A tryptophan in a loop of the target, a DUF488 domain-containing protein from Microbacteriaceae, is the most distinctive residue of this binding site. It shares the surface with a second tryptophan, a leucine and several arginines and lysines. The binder is a minibinder of 94 residues. Nothing here has been measured at the bench: both the structures and the effects on binding are computed predictions.

Target sequence: MTTIHVKRIRDAADASDGTRILVNRLWPRGISKERAALTMWLKEITPSNELRKAYHGGELDADAFAAAYRGELEADDEARAEARVELRRLLAEHETVTLLFDAANTEFNHATVLREWILEGGLDATR

Starting binder sequence: SRDEGYTPEESRRLAEERTREVVRAIRRKIKSERERREIIRRAERILERLSGSARLIRDFFEAFMTTLEMIGDAEDLFELLEDTEEEVDRLEAQ

Computed backbone of the complex, before any changes:
């Protein structure tokens, strides 16, 4: 059973992070590749630009954002499906995975939604 | 205003240096001539608009080069360019 953490990419990397996966669509400004110390940048698992802008712009509350993002995670398009395959592989191969994000709200963001979706079995229920 | 001890002149020279690096990198890695021209044009304009701030120049440059290096896809660069253009627009409107 894989332990899944969420963590700000701006926080220092630590060995306890295990496999470090960036789940931002864009590279976080001011972070070098060295500082990021990533195993993988899995941008296609992240919310679409449309959804991100709608939430950031105040058009959606947290519950509406979470529901919409879950719908995107389950989409059948090739890029999303490939990202799910990669994520399943990383979770199967490692004891600890850390989902790295760059968002102001550390208690709720797309990475926390992604973690909960995985823990609820959403990833295993998709292709 | 001052960014990490850079004068405005020094920031402008940094922008010029980073622009040359962006142009060289895009010419090497993006095969489509149409995409190369568009990416270069937009990146040059961004760096010119940021030329007064060493911090913003470095932040954009690092994100751009990392995106190009790790992905190398023109679509990902267009997403970064659009996001940055919007941010610069907001900064200039203040």
């Amino acid at each position: 059973m894989t332990t899944i953490h969420v963590k700000r990419i701006r926080d220092a990397a630590d060995a306890s992070d295990g496999t470090r996966i960036l789940v931002n669509r864009l590279w976080p400004r001011g972070i070098s590749k060295e500082r990021a110390a990533l195993t993988m940048w899995l941008k296609e698992i992240t919310p679409s630009n449309e959804l991100r802008k709608a939430y950031h712009g105040g058009e959606l509350d947290a519950d509406a954002f979470a529901a919409a993002y879950r719908g995107e995670l389950e989409a059948d398009d090739e890029a999303r499906a490939e990202a799910r395959v990669e994520l399943r592989r990383l979770l199967a191969e490692h004891e600890t995975v850390t989902l790295l994000f760059d968002a102001a709200n550390t208690e709720f963001n797309h990475a926390t939604v992604l973690r909960e979706w995985i823990l609820e079995g959403g990833l295993d229920a998709t292709r | 205003s001052r960014d990490e001890g850079y004068t405005p002149e020094e920031s402008r020279r940094l922008a010029e240096e980073r622009t040359r690096e962006v142009v060289r990198a895009i010419r090497r890695k993006i095969k489509s001539e149409r995409e190369r021209r568009e990416i270069i044009r937009r990146a040059e304009r961004i760096l010119e608009r940021l030329s007064g701030s060493a911090r913003l120049i470095r932040d954009f440059f690092e994100a751009f080069m990392t995106t190009l290096e790790m992905i190398g896809d023109a679509e990902d660069l267009f997403e970064l360019l659009e996001d940055t253009e919007e941010e610069v627009d907001r900064l200039e409107a203040q």

That loop tryptophan is the target's Trp27, and Ala63, Thr66 and Met70 of the binder's third helix rest against it. The binder's fourth helix presents a row of acidic side chains to the target's Arg25, Arg29, Lys43, Arg52 and Lys53. Each candidate makes one substitution in the template, the best design so far, and is compared with it. The starting binder is the first template.

The first candidate, E87Y, is predicted to bind better. On the fourth helix, Glu87 lies against the target's Arg29 without forming a salt bridge, and tyrosine keeps the same partner. An aromatic ring offers a broad surface for an arginine to rest on, which may account for the gain. Tyr87 enters the template.

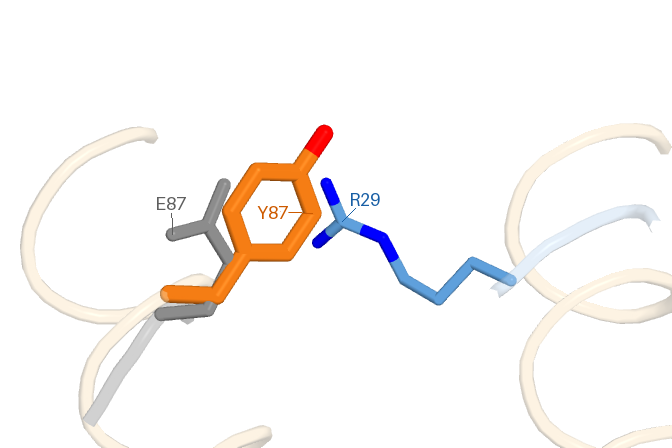
E87Y beside the target's Arg29, with the old side chain in gray, the new one in orange and the target in blue. Throughout, dashed lines are the polar contacts of just the one model drawn; the description keeps to bonds found in a majority of the models.

With E79F, predicted binding is reduced. Glu79, also on the fourth helix, forms a salt bridge with the target's Arg25. Phenylalanine still touches that arginine but has no charge to offer it, so packing apparently cannot replace the ion pair here. The template keeps Glu79.

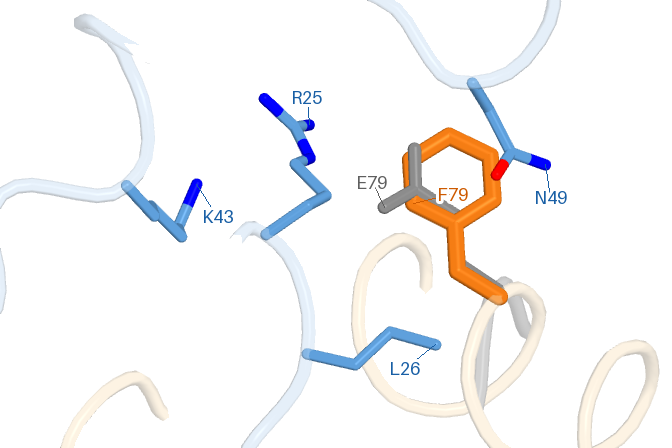
E79F with the target's Arg25, Leu26, Lys43 and Asn49.

T66I is predicted to improve binding. Thr66 on the third helix sits against the target's Trp27 and Lys33, as does the isoleucine that replaces it. Both side chains branch at the beta carbon, but isoleucine is larger and has no hydroxyl. It probably makes a better nonpolar match for the indole ring and the hydrocarbon stem of the lysine. Ile66 is carried forward alongside Tyr87.

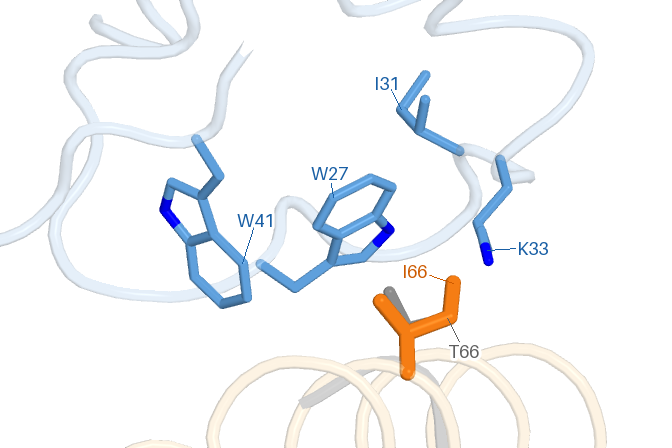
T66I among the target's Trp27, Ile31, Lys33 and Trp41.

The reversion Y87E is predicted to be neutral. Where tyrosine rests on the target's Arg29, the restored glutamate only grazes it. Elsewhere, the binder's Ala63 comes into contact with Arg29, and its Glu79 exchanges the target's Arg25 for Arg52 and Lys53 as salt bridge partners. These shifts may compensate, but the result also suggests that the advantage of tyrosine depends on the rest of the design. Tyr87 stays.

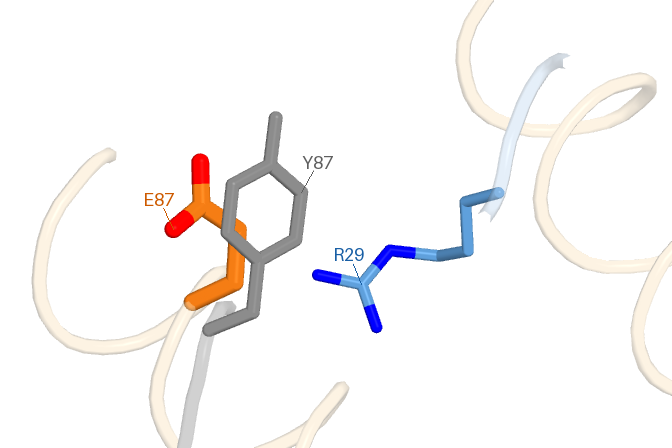
Y87E next to the target's Arg29.

The D83S candidate is predicted to bind more weakly. Asp83 on the fourth helix lies against the target's Leu26 and pairs with the charge of Arg29. Serine, shorter and uncharged, hardly reaches either, and their loss is the likely cost. The target's Arg25 also switches from the binder's Glu79 to its Asp76. Asp83 is retained.

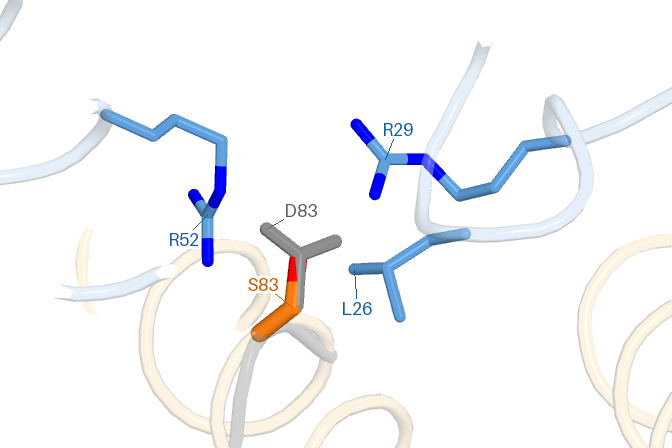
D83S with the target's Leu26, Arg29 and Arg52.

A63L is predicted to be strongly deleterious. The methyl group of Ala63 meets the target's Trp27. Leucine touches both Trp27 and Arg29, and the binder's Thr84 gains a hydrogen bond to that arginine, so the contacts alone do not explain the result. One reasonable inference is that the larger side chain stops the third helix from settling closely against the loop. The template keeps alanine.

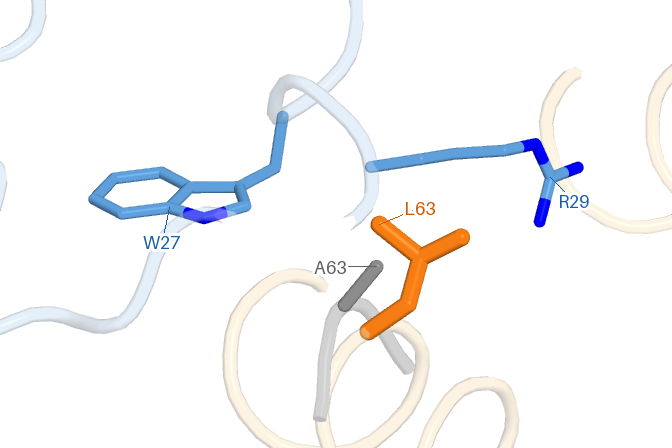
A63L beside the target's Trp27 and Arg29.

The candidate carrying D83K is predicted to bind far worse. It cannot be placed reliably on the target, so there are no new contacts to interpret. Aspartate here touches the target's Leu26 and bridges to Arg29, and a lysine would presumably turn the attraction to that arginine into repulsion. The substitution is discarded.

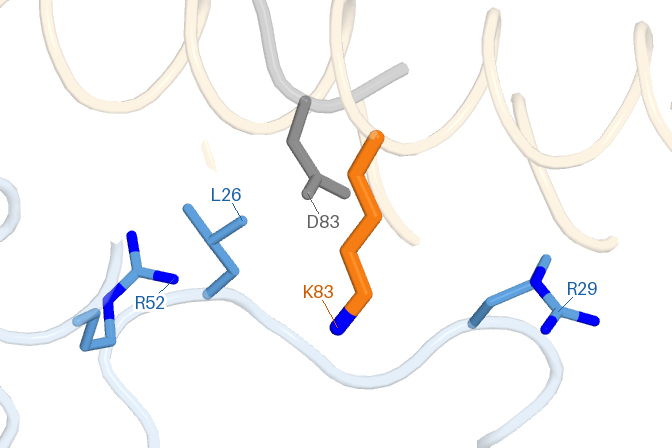
D83K with the target's Leu26, Arg29 and Arg52.

At the same position, D83F is predicted to impair binding severely. Phenylalanine preserves the contact with the target's Leu26 but gives up the salt bridge to Arg29. That arginine picks up a contact with the binder's Asp59 and a hydrogen bond from its Tyr87, apparently without making up the difference. Taken together, serine, lysine and phenylalanine suggest that the negative charge matters, and that bulk or a positive charge adds to the cost of removing it. Asp83 remains.

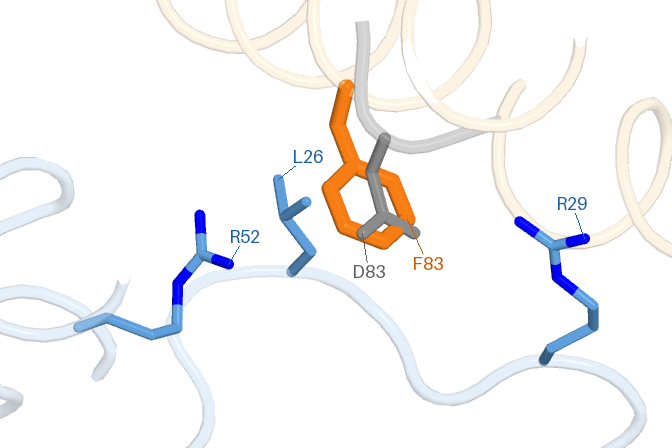
D83F with the target's Leu26, Arg29 and Arg52.

Predicted binding is reduced by E82K. Glu82 on the fourth helix forms a salt bridge with the target's Lys53, whereas lysine puts a positive charge close to it. The bridge from the binder's Glu79 to the target's Arg25 disappears as well. Repulsion and lost charge pairing plausibly share the blame, and the template keeps Glu82.

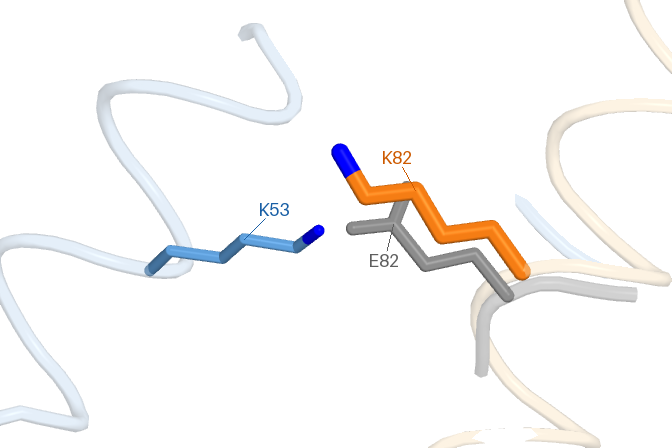
E82K next to the target's Lys53.

The I66D candidate is predicted to bind much more weakly. No trustworthy arrangement of the complex emerges for it. Isoleucine supplies a nonpolar surface to the target's Trp27 and Lys33. Although aspartate might seem a good partner for the lysine, it would probably have to shed water beside the indole ring, which is costly for a carboxylate. Ile66 is kept.

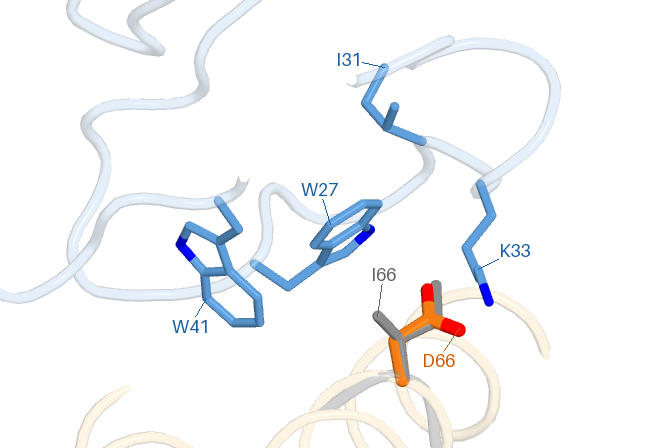
I66D laid onto the template's pose, with the target's Trp27, Ile31, Lys33 and Trp41.

With I66Y, predicted binding is greatly reduced. Tyrosine still meets the target's Trp27 and Lys33, and even adds a hydrogen bond to the Lys33 backbone. New salt bridges appear along the fourth helix, but the binder's Glu62, Ile71 and Asp76 lose their packing against the target's Ser32, Trp41 and Lys43, respectively. The ring seems too large to fit without shifting the rest of the interface. Isoleucine stays in the template.

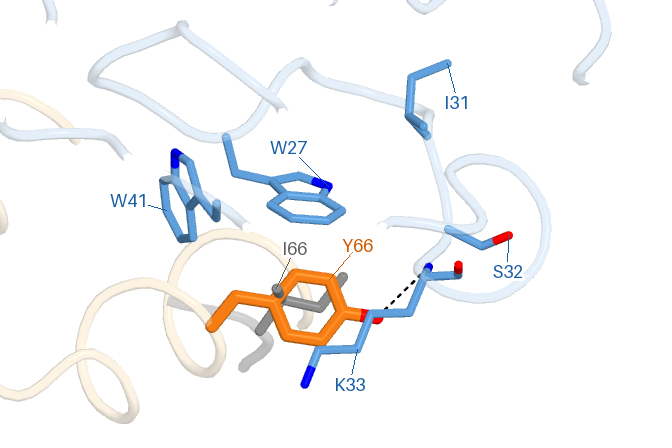
I66Y among the target's Trp27, Ile31, Ser32, Lys33 and Trp41.

A63H is predicted to be highly deleterious. Alanine fits against the target's Trp27, while the histidine variant has no dependable bound position. Histidine and leucine differ in chemistry but are both much larger than alanine, which points to limited room as the common problem. Ala63 is retained.

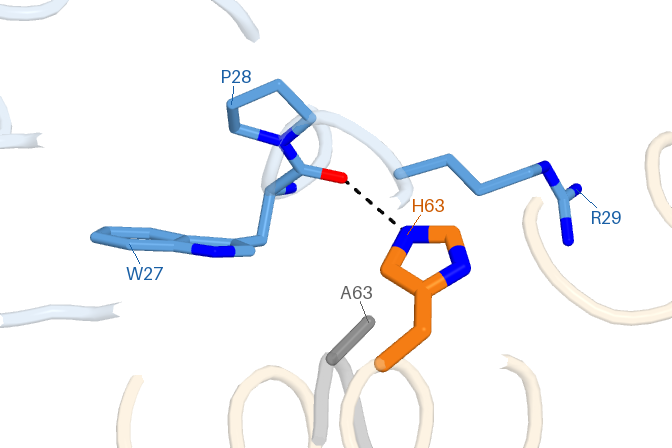
A63H with the target's Trp27, Pro28 and Arg29.

E82D leaves predicted binding essentially unchanged. Aspartate is a methylene shorter than glutamate, and it loses the salt bridge to the target's Lys53 without finding another stable contact. That bridge therefore looks dispensable, and the earlier cost of lysine more likely comes from introducing a positive charge. The template continues with Glu82.

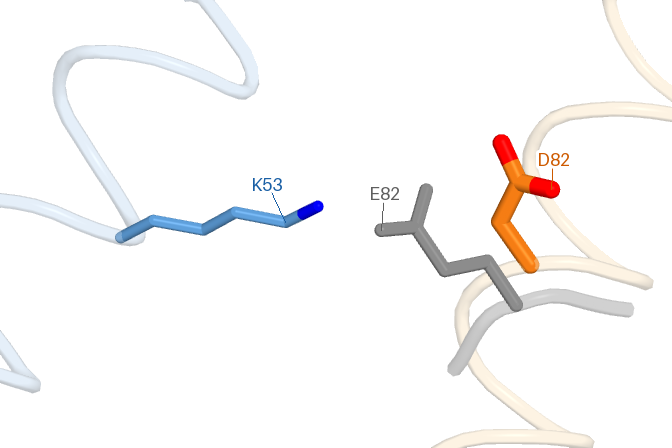
E82D next to the target's Lys53.

The D76S candidate is predicted to bind more tightly. Asp76 on the fourth helix touches the target's Lys43 and forms a salt bridge with it, but also lies near the target's negatively charged Glu44. Serine keeps the contact with Lys43 while dropping both charge interactions. Relief from the repulsion may outweigh the lost bridge, which is a reason to judge a charged residue by all its neighbors. Ser76 joins the template.

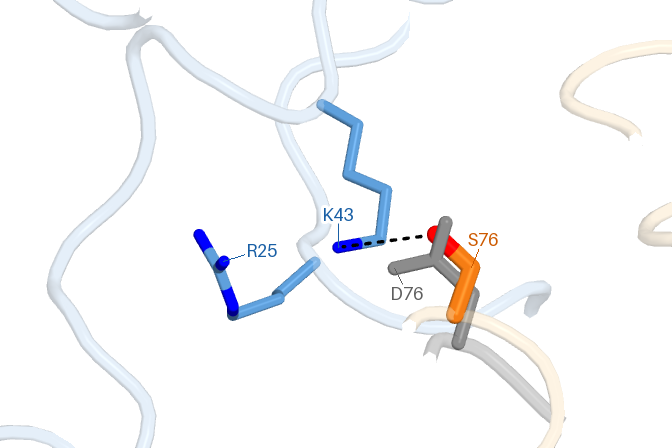
D76S with the target's Arg25 and Lys43.

E69Q is predicted to be neutral. Glu69 on the third helix pairs with the target's Lys33, while glutamine, similar in size but uncharged, makes only glancing contact. The bridge seems to contribute little, perhaps because water competes well for both charges. Glu69 is left in place.

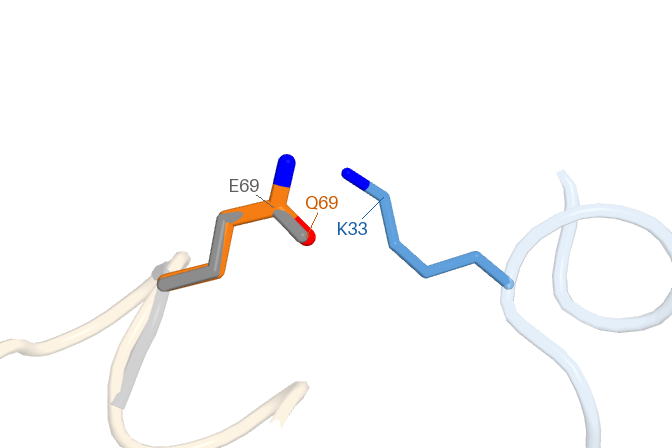
E69Q beside the target's Lys33.

For E79K, predicted binding is sharply reduced. In the current template, Glu79 bridges to the target's Arg25 and Lys43. Lysine merely brushes Arg25 and Leu26, and the binder's Ser76 loses its contact with Lys43 too. As with phenylalanine, the result suggests that this basic patch needs an acidic partner, and reversing the charge costs more than removing it. Glu79 stays.

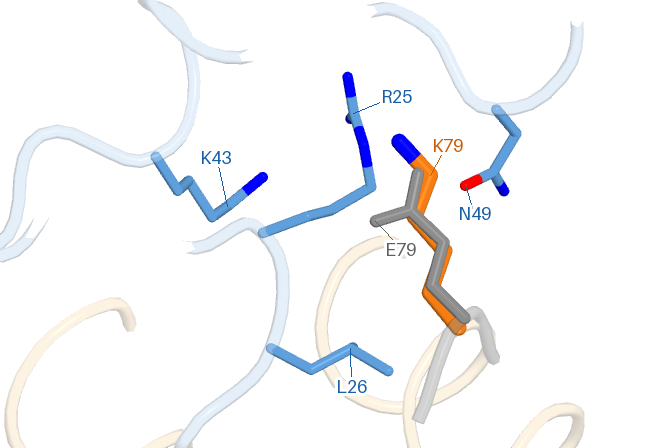
E79K with the target's Arg25, Leu26, Lys43 and Asn49.

The E62L candidate is predicted to bind about as well as the template. Glu62 on the third helix leans on the target's Ser32, and leucine does the same. This contact appears to need no charge, since an acidic and a nonpolar side chain serve equally. The substitution is not adopted.

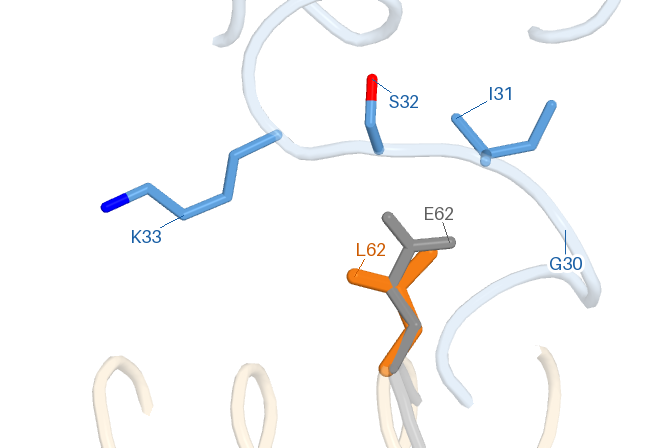
E62L with the target's Gly30, Ile31, Ser32 and Lys33.

The best design overall combines T66I, D76S and E87Y. It is predicted to bind far better than the starting binder, and its interface is modeled with confidence.

Final binder sequence: SRDEGYTPEESRRLAEERTREVVRAIRRKIKSERERREIIRRAERILERLSGSARLIRDFFEAFMITLEMIGDAESLFELLEDTEEYVDRLEAQ

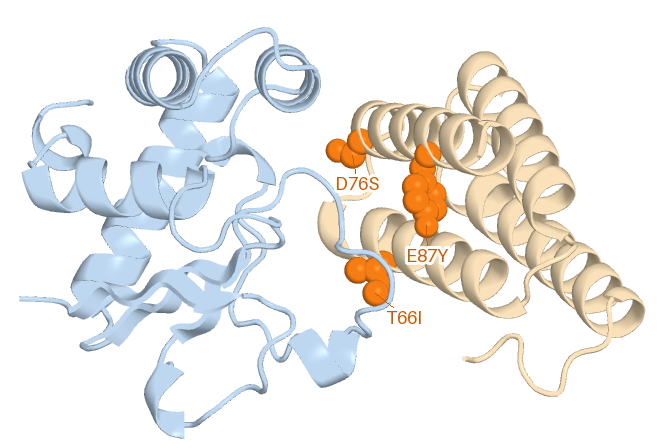
The whole final complex, with the target in pale blue, the binder in pale orange and the side chains introduced by T66I, D76S and E87Y as orange spheres.

The predictions favor a binder with a closely fitted nonpolar helix against the target's tryptophans and a mostly acidic helix along its basic residues. At the target's Trp27, they favor a very small side chain at binder position 63 and a medium, branched, nonpolar one at 66. The binder's Thr67, Met70 and Ile71 cover the target's Trp41, although no substitution tests them. On the acidic helix, the charges that appear to matter most are Glu79, facing the target's Arg25 and Lys43, and Asp83, facing its Arg29.

Around these positions, the predictions prefer a small, uncharged serine at 76, near the target's Lys43 and Glu44, and less certainly a tyrosine at 87 against its Arg29. Binder positions 62, 69 and 82 tolerate leucine, glutamine and aspartate, respectively. The changes to avoid are added bulk at 63, a carboxylate or a large ring at 66, loss of the acid at 79 or 83, and a positive charge at 79, 82 or 83.